Scientist: The target is a bacterial GIY-YIG domain-containing protein: MIFLNNMNNFSWYVYIITNHTNSVLYTGITNDLERRIEEHTKGIIKSSFSKKYKLYKLIWMEEFNSPTEAIEVEKKIKGWKREKKISLIKTINPNFNNLFMSS

The starting nanobody, numbered sequentially, is: QWQLVESGGGLVQAGGSLRLSCTASGFRVRFRKMGWYRQTAGNEREWVAFITVLGRTNYADSVKGRFTISRDNAKNTVYLQMNSLKPEDTAVYYCAAKRSGTRGLSWGQGTPVTVSS

Predicted starting complex, target first:
Amino acid sequence: MIFLNNMNNFSWYVYIITNHTNSVLYTGITNDLERRIEEHTKGIIKSSFSKKYKLYKLIWMEEFNSPTEAIEVEKKIKGWKREKKISLIKTINPNFNNLFMSS
Amino acid sequence: QWQLVESGGGLVQAGGSLRLSCTASGFRVRFRKMGWYRQTAGNEREWVAFITVLGRTNYADSVKGRFTISRDNAKNTVYLQMNSLKPEDTAVYYCAAKRSGTRGLSWGQGTPVTVSS
């Protein structure tokens, strides 16, 4: 069995973006968070839902070592009611700051 | 293209301290998992520490409590503060950046650290 060190695995991200009023939430998955958020911000993402509602502001994210785990979490969060998504977001971002722009 | 340049290595007495720096160009350290590895002759590179996009830190057991990884996003620089150095910490230290969509890492040229007894 090959012993993997802590950085030699895949990095997958589940994320939540919103509009400027925080009224519409979108859950997504990617292996390149920087590129994906830039695509949302520039409006060149293929998803008609995020385009229609001008979703761009990254308000929650989590990193996973495996695409399988990330997919399961994404599906789980997508099925949650808004209140539960808001509770999750507040665990790391109670003020709904744009995490892509924060230092 | 991505470049990583380490500095701050040198010769230090056991029990001493050093601070390593890794300045990146071609990408933003803010958006990458960043880490430090070290290597002695004839051995594979050994993971030392990483810092995640959210700022979470992790350390190899051999350095916990003695080494601290940090990041200055404005300077596009990652640091390794090494305290209470031991002769077994002698190695070439490499900065590493996680590449998107692969298991792969991008590496700097390394900075040698020698801890004398």
């Amino acid at each position: 069995m090959i012993f993997l060190n802590n950085m030699n695995n895949f990095s997958w991200y589940v994320y939540i973006i919103t509009n400027h009023t925080n009224s519409v939430l979108y859950t997504g998955i990617t292996n390149d968070l920087e590129r994906r958020i830039e695509e949302h911000t520039k409006g060149i993402i293929k998803s008609s839902f995020s385009k229609k509602y001008k979703l761009y502001k990254l308000i929650w994210m989590e990193e996973f070592n495996s695409p399988t785990e990330a997919i399961e979490v994404e599906k789980k969060i997508k099925g949650w009611k808004r209140e539960k998504k808001i509770s999750l977001i507040k665990t790391i971002n109670p003020n709904f700051n744009n995490l892509f722009m924060s230092s | 293209q991505w470049q990583l340049v380490e500095s701050g290595g040198g010769l230090v007495q056991a029990g001493g301290s050093l601070r390593l720096s890794c300045t990146a160009s071609g990408f933003r350290v803010r958006f990458r998992k960043m880490g430090w590895y070290r290597q002695t002759a004839g051995n594979e590179r050994e993971w030392v520490a990483f810092i995640t996009v959210l700022g979470r830190t992790n350390y190899a057991d051999s350095v916990k409590g003695r080494f601290t990884i940090s990041r200055d996003n404005a300077k596009n620089t990652v640091y390794l503060q090494m305290n209470s150095l031991k002769p077994e910490d002698t190695a070439v230290y490499y900065c590493a950046a996680k590449r998107s969509g692969t298991r792969g890492l991008s590496w700097g040229q390394g900075t040698p650290v020698t801890v004398s007894s």

Colleague: Every structure and binding outcome here comes from computation rather than experiment.

Scientist: The first mutant is L54->N + G101->Q. The leucine rests against target M61, and the glycine shares a backbone hydrogen bond with target N31. Is predicted binding diminished?

Colleague: No, it is enhanced, and this becomes the parent sequence. The asparagine hydrogen-bonds to the target's E62 and M61 backbone, while the glutamine bonds to and lies against target N31. Polar side chains seem to suit these sites, though either swap could be responsible.

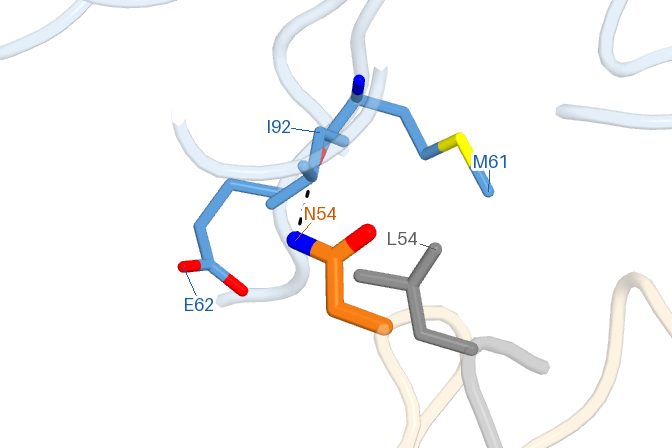
L54->N is shown near target M61, E62 and I92, with the old side chain gray, the new orange and target residues blue. Only one of the repeated predictions is pictured each time, with dashes for its possible hydrogen bonds; a bond that most other predictions lack is treated as absent in the text.

Scientist: Binder R32 forms a salt bridge with target E34. Where does R32->H stand relative to the parent sequence?

Colleague: Ahead in predicted binding, so it carries forward. Histidine hydrogen-bonds to target E34, and binder R28 trades its salt bridge with that glutamate for a bond through its own backbone. A compact polar residue may fit better here.

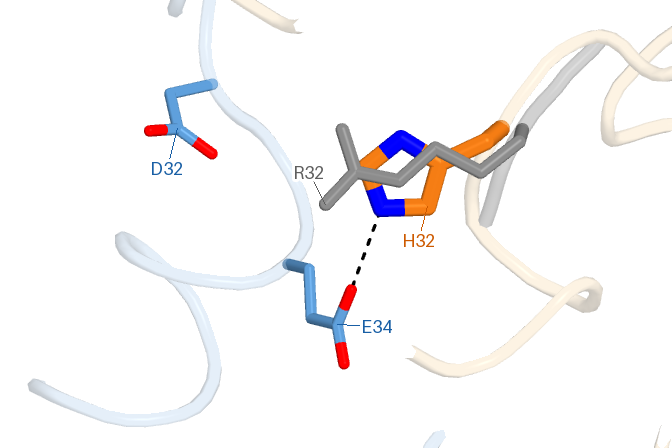
R32->H is shown with target D32 and E34.

Scientist: In R30->G + G104->D, the arginine only grazes target M61 and L99, and binder G104 has no lasting contact. Is this predicted to strengthen or weaken binding?

Colleague: Neither, so the parent sequence stays. The new glycine skims target M61, the aspartate finds no partner, and binder R103's backbone bonds to target N8. Both swapped positions look peripheral.

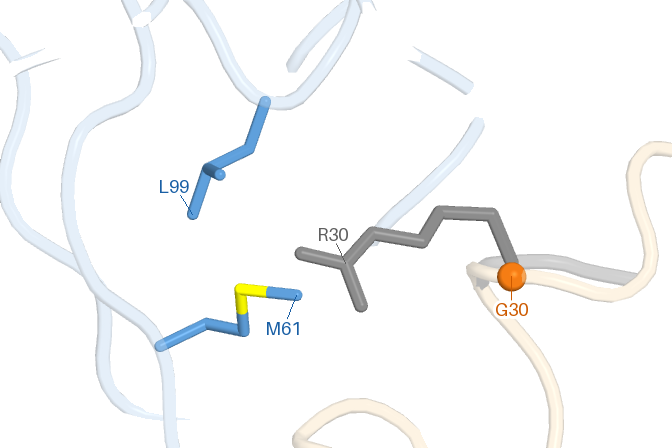
R30->G is shown with target M61 and L99.

Scientist: Binder F27 brushes target E34, binder R28 contacts target E34 and F100, and binder R103 lies along target N8, N9 and F10. Does F27->N + R28->L + R103->I reduce affinity?

Colleague: Yes, predicted affinity decreases. The pose moves, leucine disengages, and asparagine and isoleucine just reach target N97 and N8, respectively. Losing the long arginines' contacts is a plausible cause.

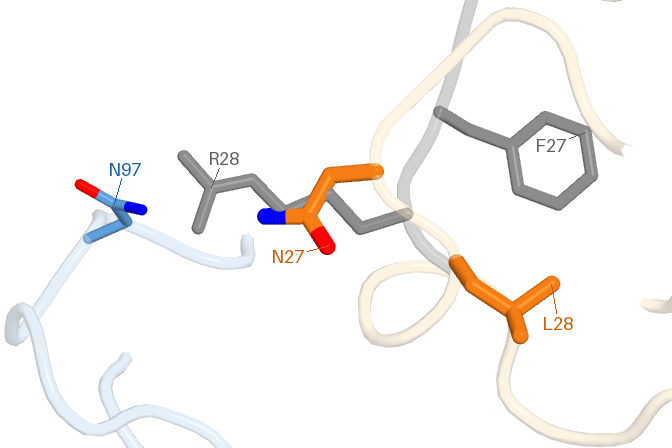
R28->L and F27->N appear with target N97, the old binder overlaid on the new pose.

Scientist: Binder F50 sits against target N6 and M7. Is predicted binding diminished by F50->I?

Colleague: Yes, diminished. Isoleucine keeps target M7 but loses N6, suggesting that the broad ring covers this surface better than a branched chain.

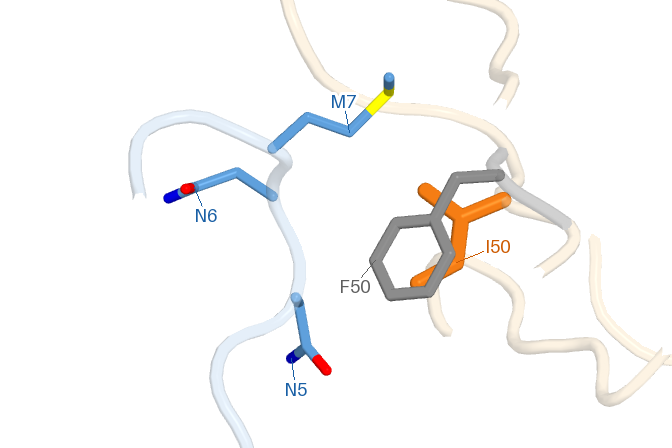
F50->I is shown with target N5, N6 and M7.

Scientist: Binder N54 hydrogen-bonds to the target's E62 and M61 backbone. Where does N54->W stand?

Colleague: Far behind the parent sequence in predicted binding. No reliable pose emerges, so its contacts are unknown. The bulky, rigid ring probably cannot reproduce asparagine's polar fit.

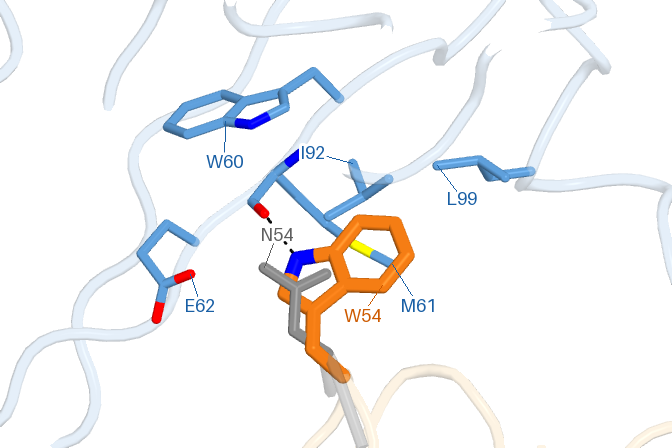
N54->W is shown with target W60, M61, E62, I92 and L99.

Scientist: In R56->K + T102->V, the arginine forms a salt bridge with target E62, and the threonine grazes target N9 and F10. Is binding predicted to strengthen or weaken?

Colleague: It stays about the same. Lysine loses the bridge, and valine brushes target F10. Binder K33 leaves target E63 and N65 for the backbones of target N6, M7 and N9, which may compensate.

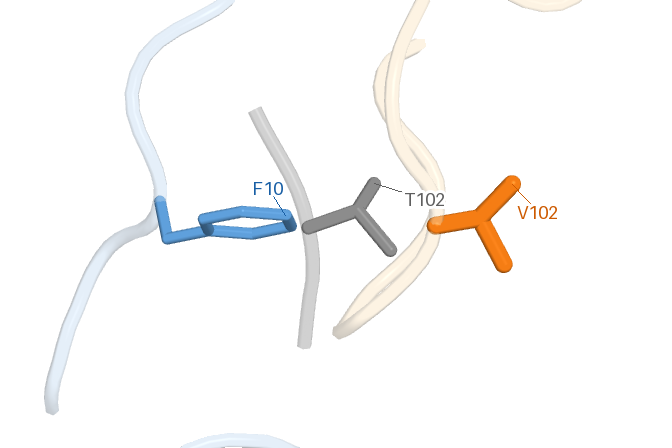
T102->V is shown with target F10.

Scientist: Does R30->G + N58->K reduce affinity? The arginine lightly touches target M61 and L99, while the asparagine has no regular partner.

Colleague: No, predicted affinity seems steady. Neither new residue engages the target. Binder N54 loses its bond to target M61, perhaps offset by one from binder R103's backbone to target N8.

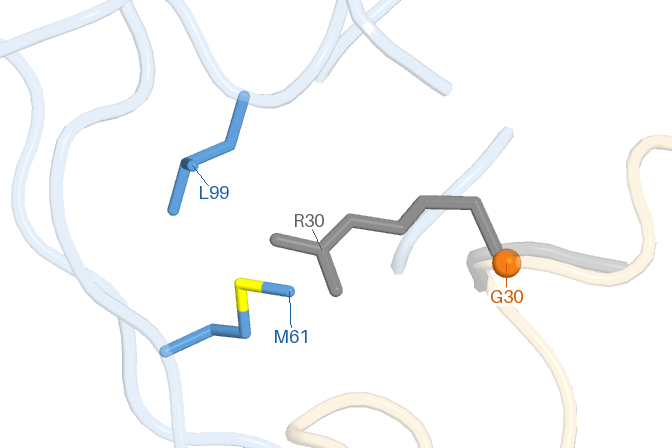
R30->G appears beside target M61 and L99.

Scientist: Next is V53->L + K98->G + T102->S. On the target, valine contacts Y13, M61 and E63, lysine bonds to the N9 backbone, and threonine skims N9 and F10. Is predicted binding diminished?

Colleague: Yes. Leucine keeps target Y13 and M61 but loses E63, while glycine and serine merely graze target M7 and F10, respectively. The missing hydrogen bonds to target E63 and N9 may both matter.

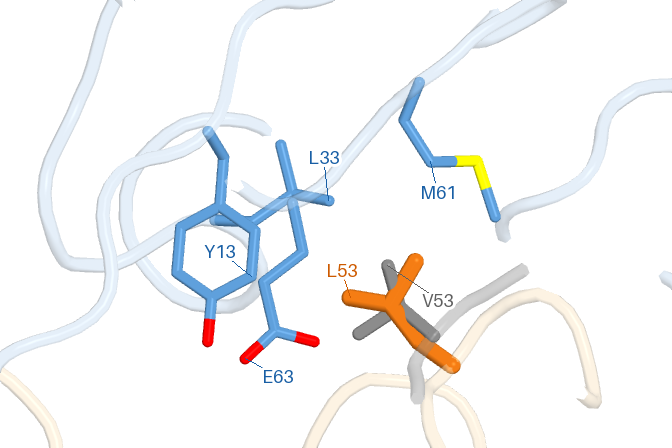
V53->L is shown with target Y13, L33, M61 and E63.

Scientist: Binder A96 just reaches target M7. Where does A96->G stand against the parent sequence?

Colleague: Behind it in predicted binding. Glycine also grazes target M7, so the local contact doesn't explain this. Binder V53, Q101 and R103 lose contacts, possibly because the backbone is more flexible.

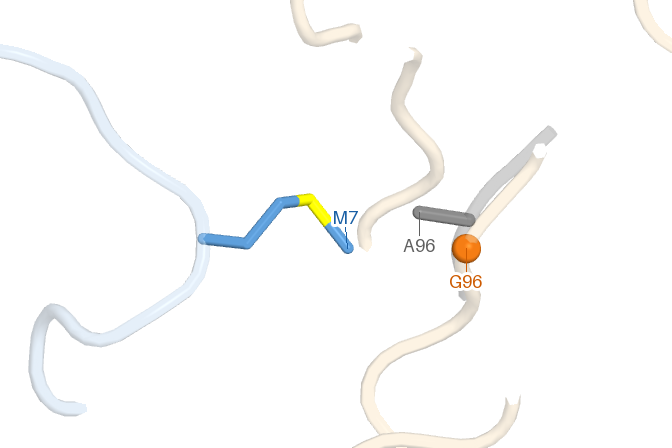
A96->G is shown with target M7.

Scientist: Binder F31 nestles among target L33, E34, L58, M61 and F100. Binder F50 covers target N6 and M7, and binder A97 has no stable contact. Is F31->Y + F50->M + A97->L predicted to strengthen or weaken binding?

Colleague: To weaken it greatly. The binder repositions, with tyrosine on target L99, methionine on target M7 and leucine brushing that same residue. Binder R28 loses contacts too. An added hydroxyl may suit the largely hydrophobic pocket poorly, but the swaps aren't separable.

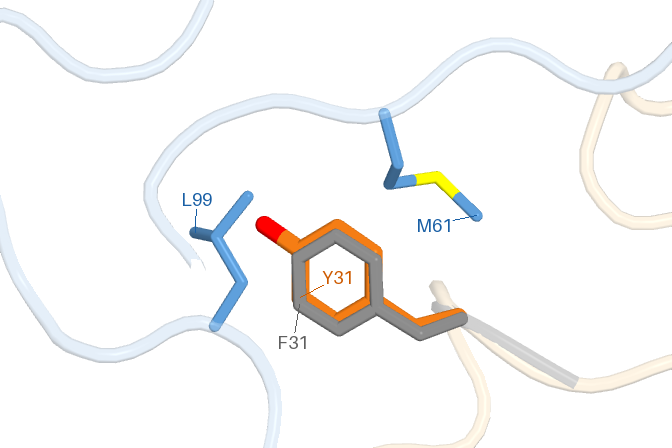
F31->Y appears with target M61 and L99, the old binder overlaid on the new pose.

Scientist: Does K33->L + N54->S reduce affinity? On the target, lysine touches M7, forms a salt bridge with E63 and bonds to N65, while asparagine bonds to M61 and E62.

Colleague: Yes, predicted affinity falls sharply. Leucine retains only target M7, and serine turns to target E63. Its new hydrogen bonds apparently cannot replace the lost charge pairing and polar contacts.

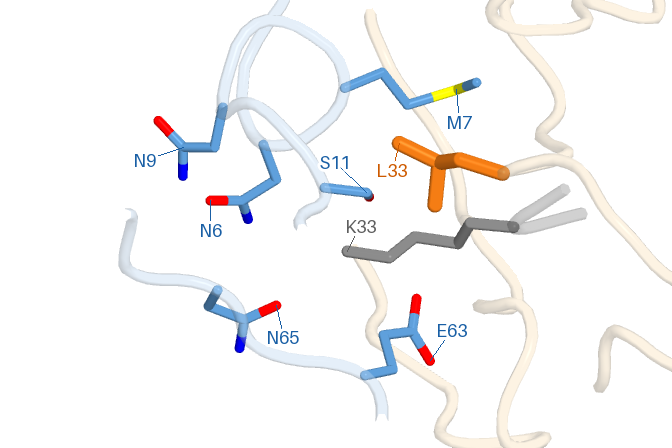
K33->L is shown with target N6, M7, N9, S11, E63 and N65.

Scientist: N54->R replaces that same partner of target M61 and E62. Is predicted binding diminished?

Colleague: No, it is level, and the parent sequence stays. Arginine keeps the bond to target M61's backbone, forms a salt bridge with target E62 and touches target I92. A large residue seems acceptable if it is flexible and serves the same polar partners.

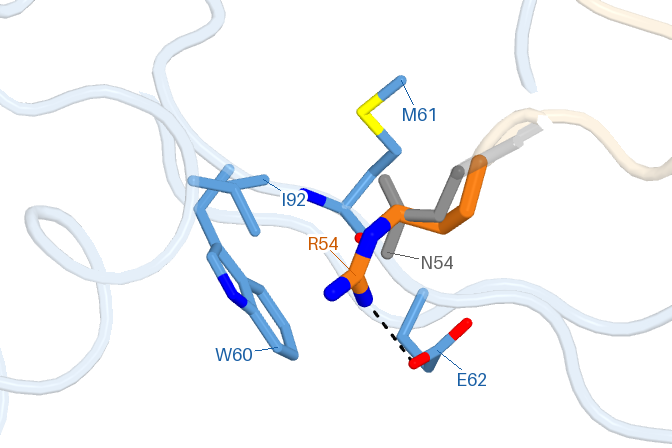
N54->R is shown with target W60, M61, E62 and I92.

Scientist: Where does R28->Q + T52->K + R103->V stand? In order, the old residues hold target E34 and F100, graze target E63, and lie along target N8 to F10.

Colleague: Far behind the parent sequence in predicted binding. Lysine settles against target E63, but glutamine hardly reaches target E34 and F100, and valine disengages. Again, losing both arginines may be costly, although binder K33 and N54 also lose hydrogen bonds.

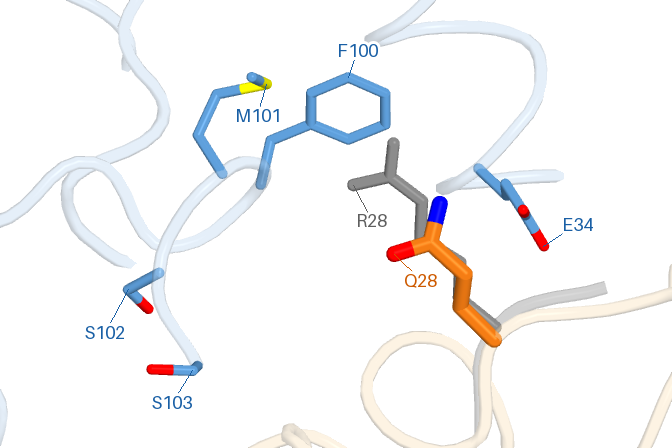
R28->Q is shown with target E34, F100, M101, S102 and S103.

Scientist: In F31->K + A96->G + S100->Y, phenylalanine fills the pocket by target L33 and F100, alanine brushes target M7, and serine bonds to target D32. Is binding predicted to strengthen or weaken?

Colleague: To weaken greatly, with no trustworthy pose to inspect. A charge in a hydrophobic pocket is a likely problem, and A96->G is already unfavorable alone.

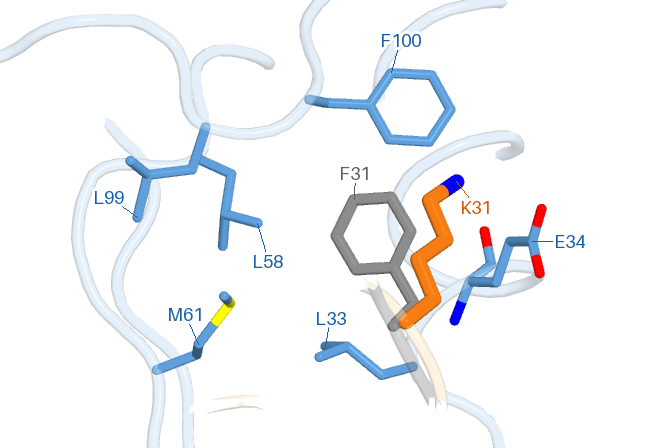
F31->K, overlaid on the earlier design's pose, appears with target L33, E34, L58, M61, L99 and F100.

Scientist: Does F31->I + H32->Y + L105->M reduce affinity? Phenylalanine occupies that pocket, histidine bonds to target E34, and leucine rests on target M7.

Colleague: Yes, predicted affinity decreases. Tyrosine and methionine preserve those partners, but isoleucine lies only against target L99 and F100, and binder R28 loses contacts. Poorer filling of the pocket is the likeliest explanation.

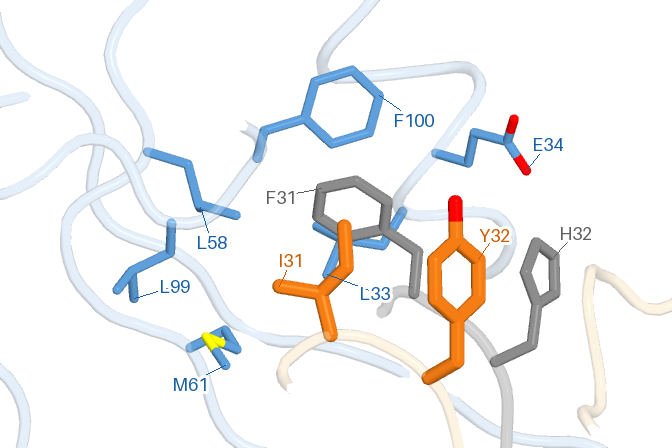
F31->I and H32->Y appear with target L33, E34, L58, M61, L99 and F100.

Scientist: Consider R28->D + R30->I + V53->L. In order, the old residues hold target E34 and F100, skim target M61 and L99, and contact target Y13, M61 and E63. Is predicted binding diminished?

Colleague: Yes, severely, and the pose changes. Isoleucine sits closer on target M61 and L99, but leucine loses target E63. Aspartate keeps the backbone bond to target E34 while bringing negative charges together, which probably causes repulsion.

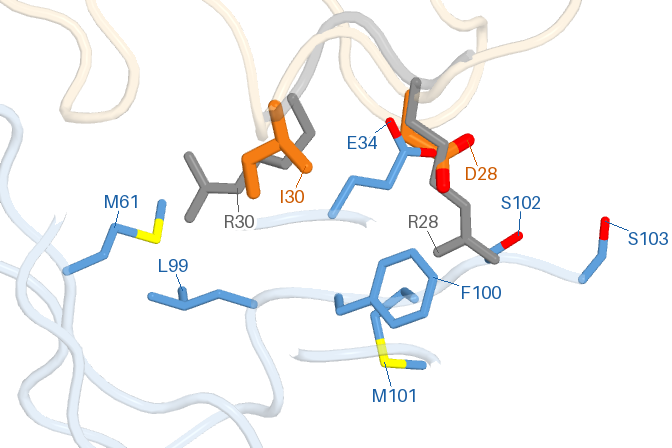
R28->D and R30->I appear with target E34, M61, L99, F100, M101, S102 and S103.

Scientist: Where does N58->K + S100->P + G104->D stand? Only the serine has a steady contact, touching and hydrogen-bonding to target D32.

Colleague: Ahead in predicted binding, making it the new parent sequence. Proline rests on target D32 without the bond, aspartate grazes target N8, and the new lysine stays free. Binder K98 gains packing against target M7 and N9, and binder R103's backbone bonds to target N8. Proline may stiffen the loop usefully, since the other swaps each appear in neutral mutants, but it is never tested alone.

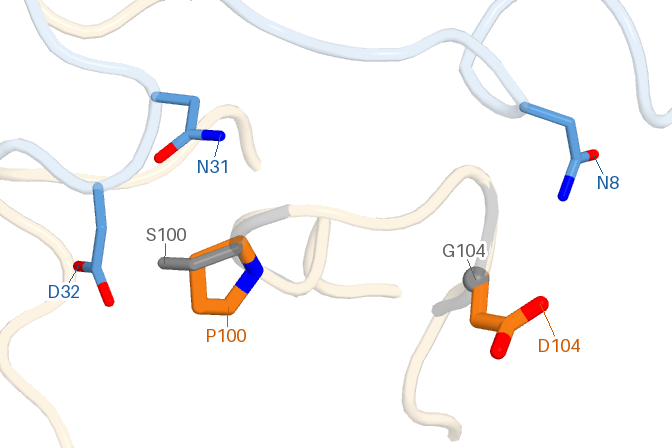
S100->P and G104->D appear with target N8, N31 and D32.

Scientist: Is F31->Y + V53->T + R103->L predicted to strengthen or weaken binding? On the target, phenylalanine now contacts L33, E34, L58 and F100, valine meets Y13, M61 and E63, and arginine spans N8 to F10.

Colleague: To weaken it greatly. Tyrosine loses target L58, threonine only brushes valine's partners, and leucine gives up the packing and side-chain bond at target N8. Several small misfits may add up.

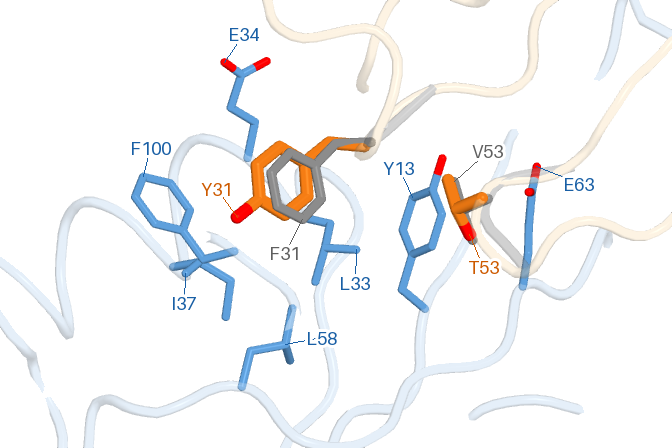
F31->Y and V53->T appear with target Y13, L33, E34, I37, L58, E63 and F100.

Scientist: Which design is best overall?

Colleague: The one carrying R32->H + L54->N + N58->K + S100->P + G101->Q + G104->D. Its modelled interface is confident, and its predicted binding is far better than the starting nanobody's.

Its sequence is: QWQLVESGGGLVQAGGSLRLSCTASGFRVRFHKMGWYRQTAGNEREWVAFITVNGRTKYADSVKGRFTISRDNAKNTVYLQMNSLKPEDTAVYYCAAKRPQTRDLSWGQGTPVTVSS

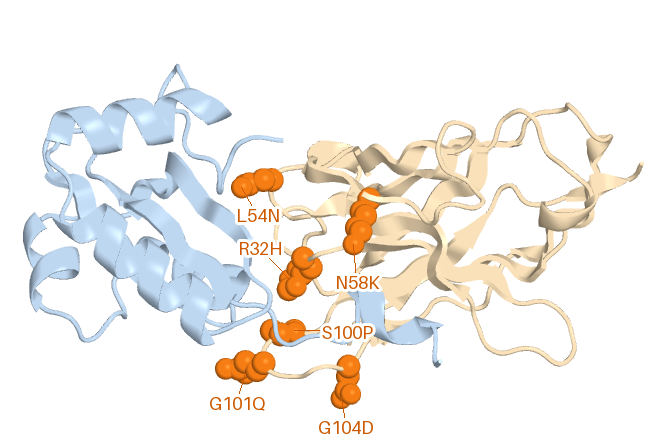
The final complex shows the target in pale blue, the binder in pale orange and side chains changed from the start as orange spheres.

Scientist: What does this target want from a binder?

Colleague: The predictions favor closely fitted hydrophobic side chains: binder F31 in the pocket by target L33, L58 and F100, binder V53 against target Y13 and M61, and binder F50 on target M7.

Around them, they favor polar or positive partners for the target's glutamates. Binder R28 and H32 meet target E34, binder K33 pairs with target E63, and asparagine or arginine at binder position 54 serves target E62. In CDR3, the long K98 and R103 side chains follow the target's M7 to F10 stretch, while binder P100 and Q101 cover target N31 and D32. Binder positions 30, 58 and 104 look tolerant.

The predictions argue against tryptophan at binder position 54, isoleucine at 50 and glycine at 96. Less certainly, because the evidence comes from combined swaps, they also disfavor replacing binder F31 or V53, putting an acid at 28, or stripping the long basic side chains from 28, 33, 98 and 103.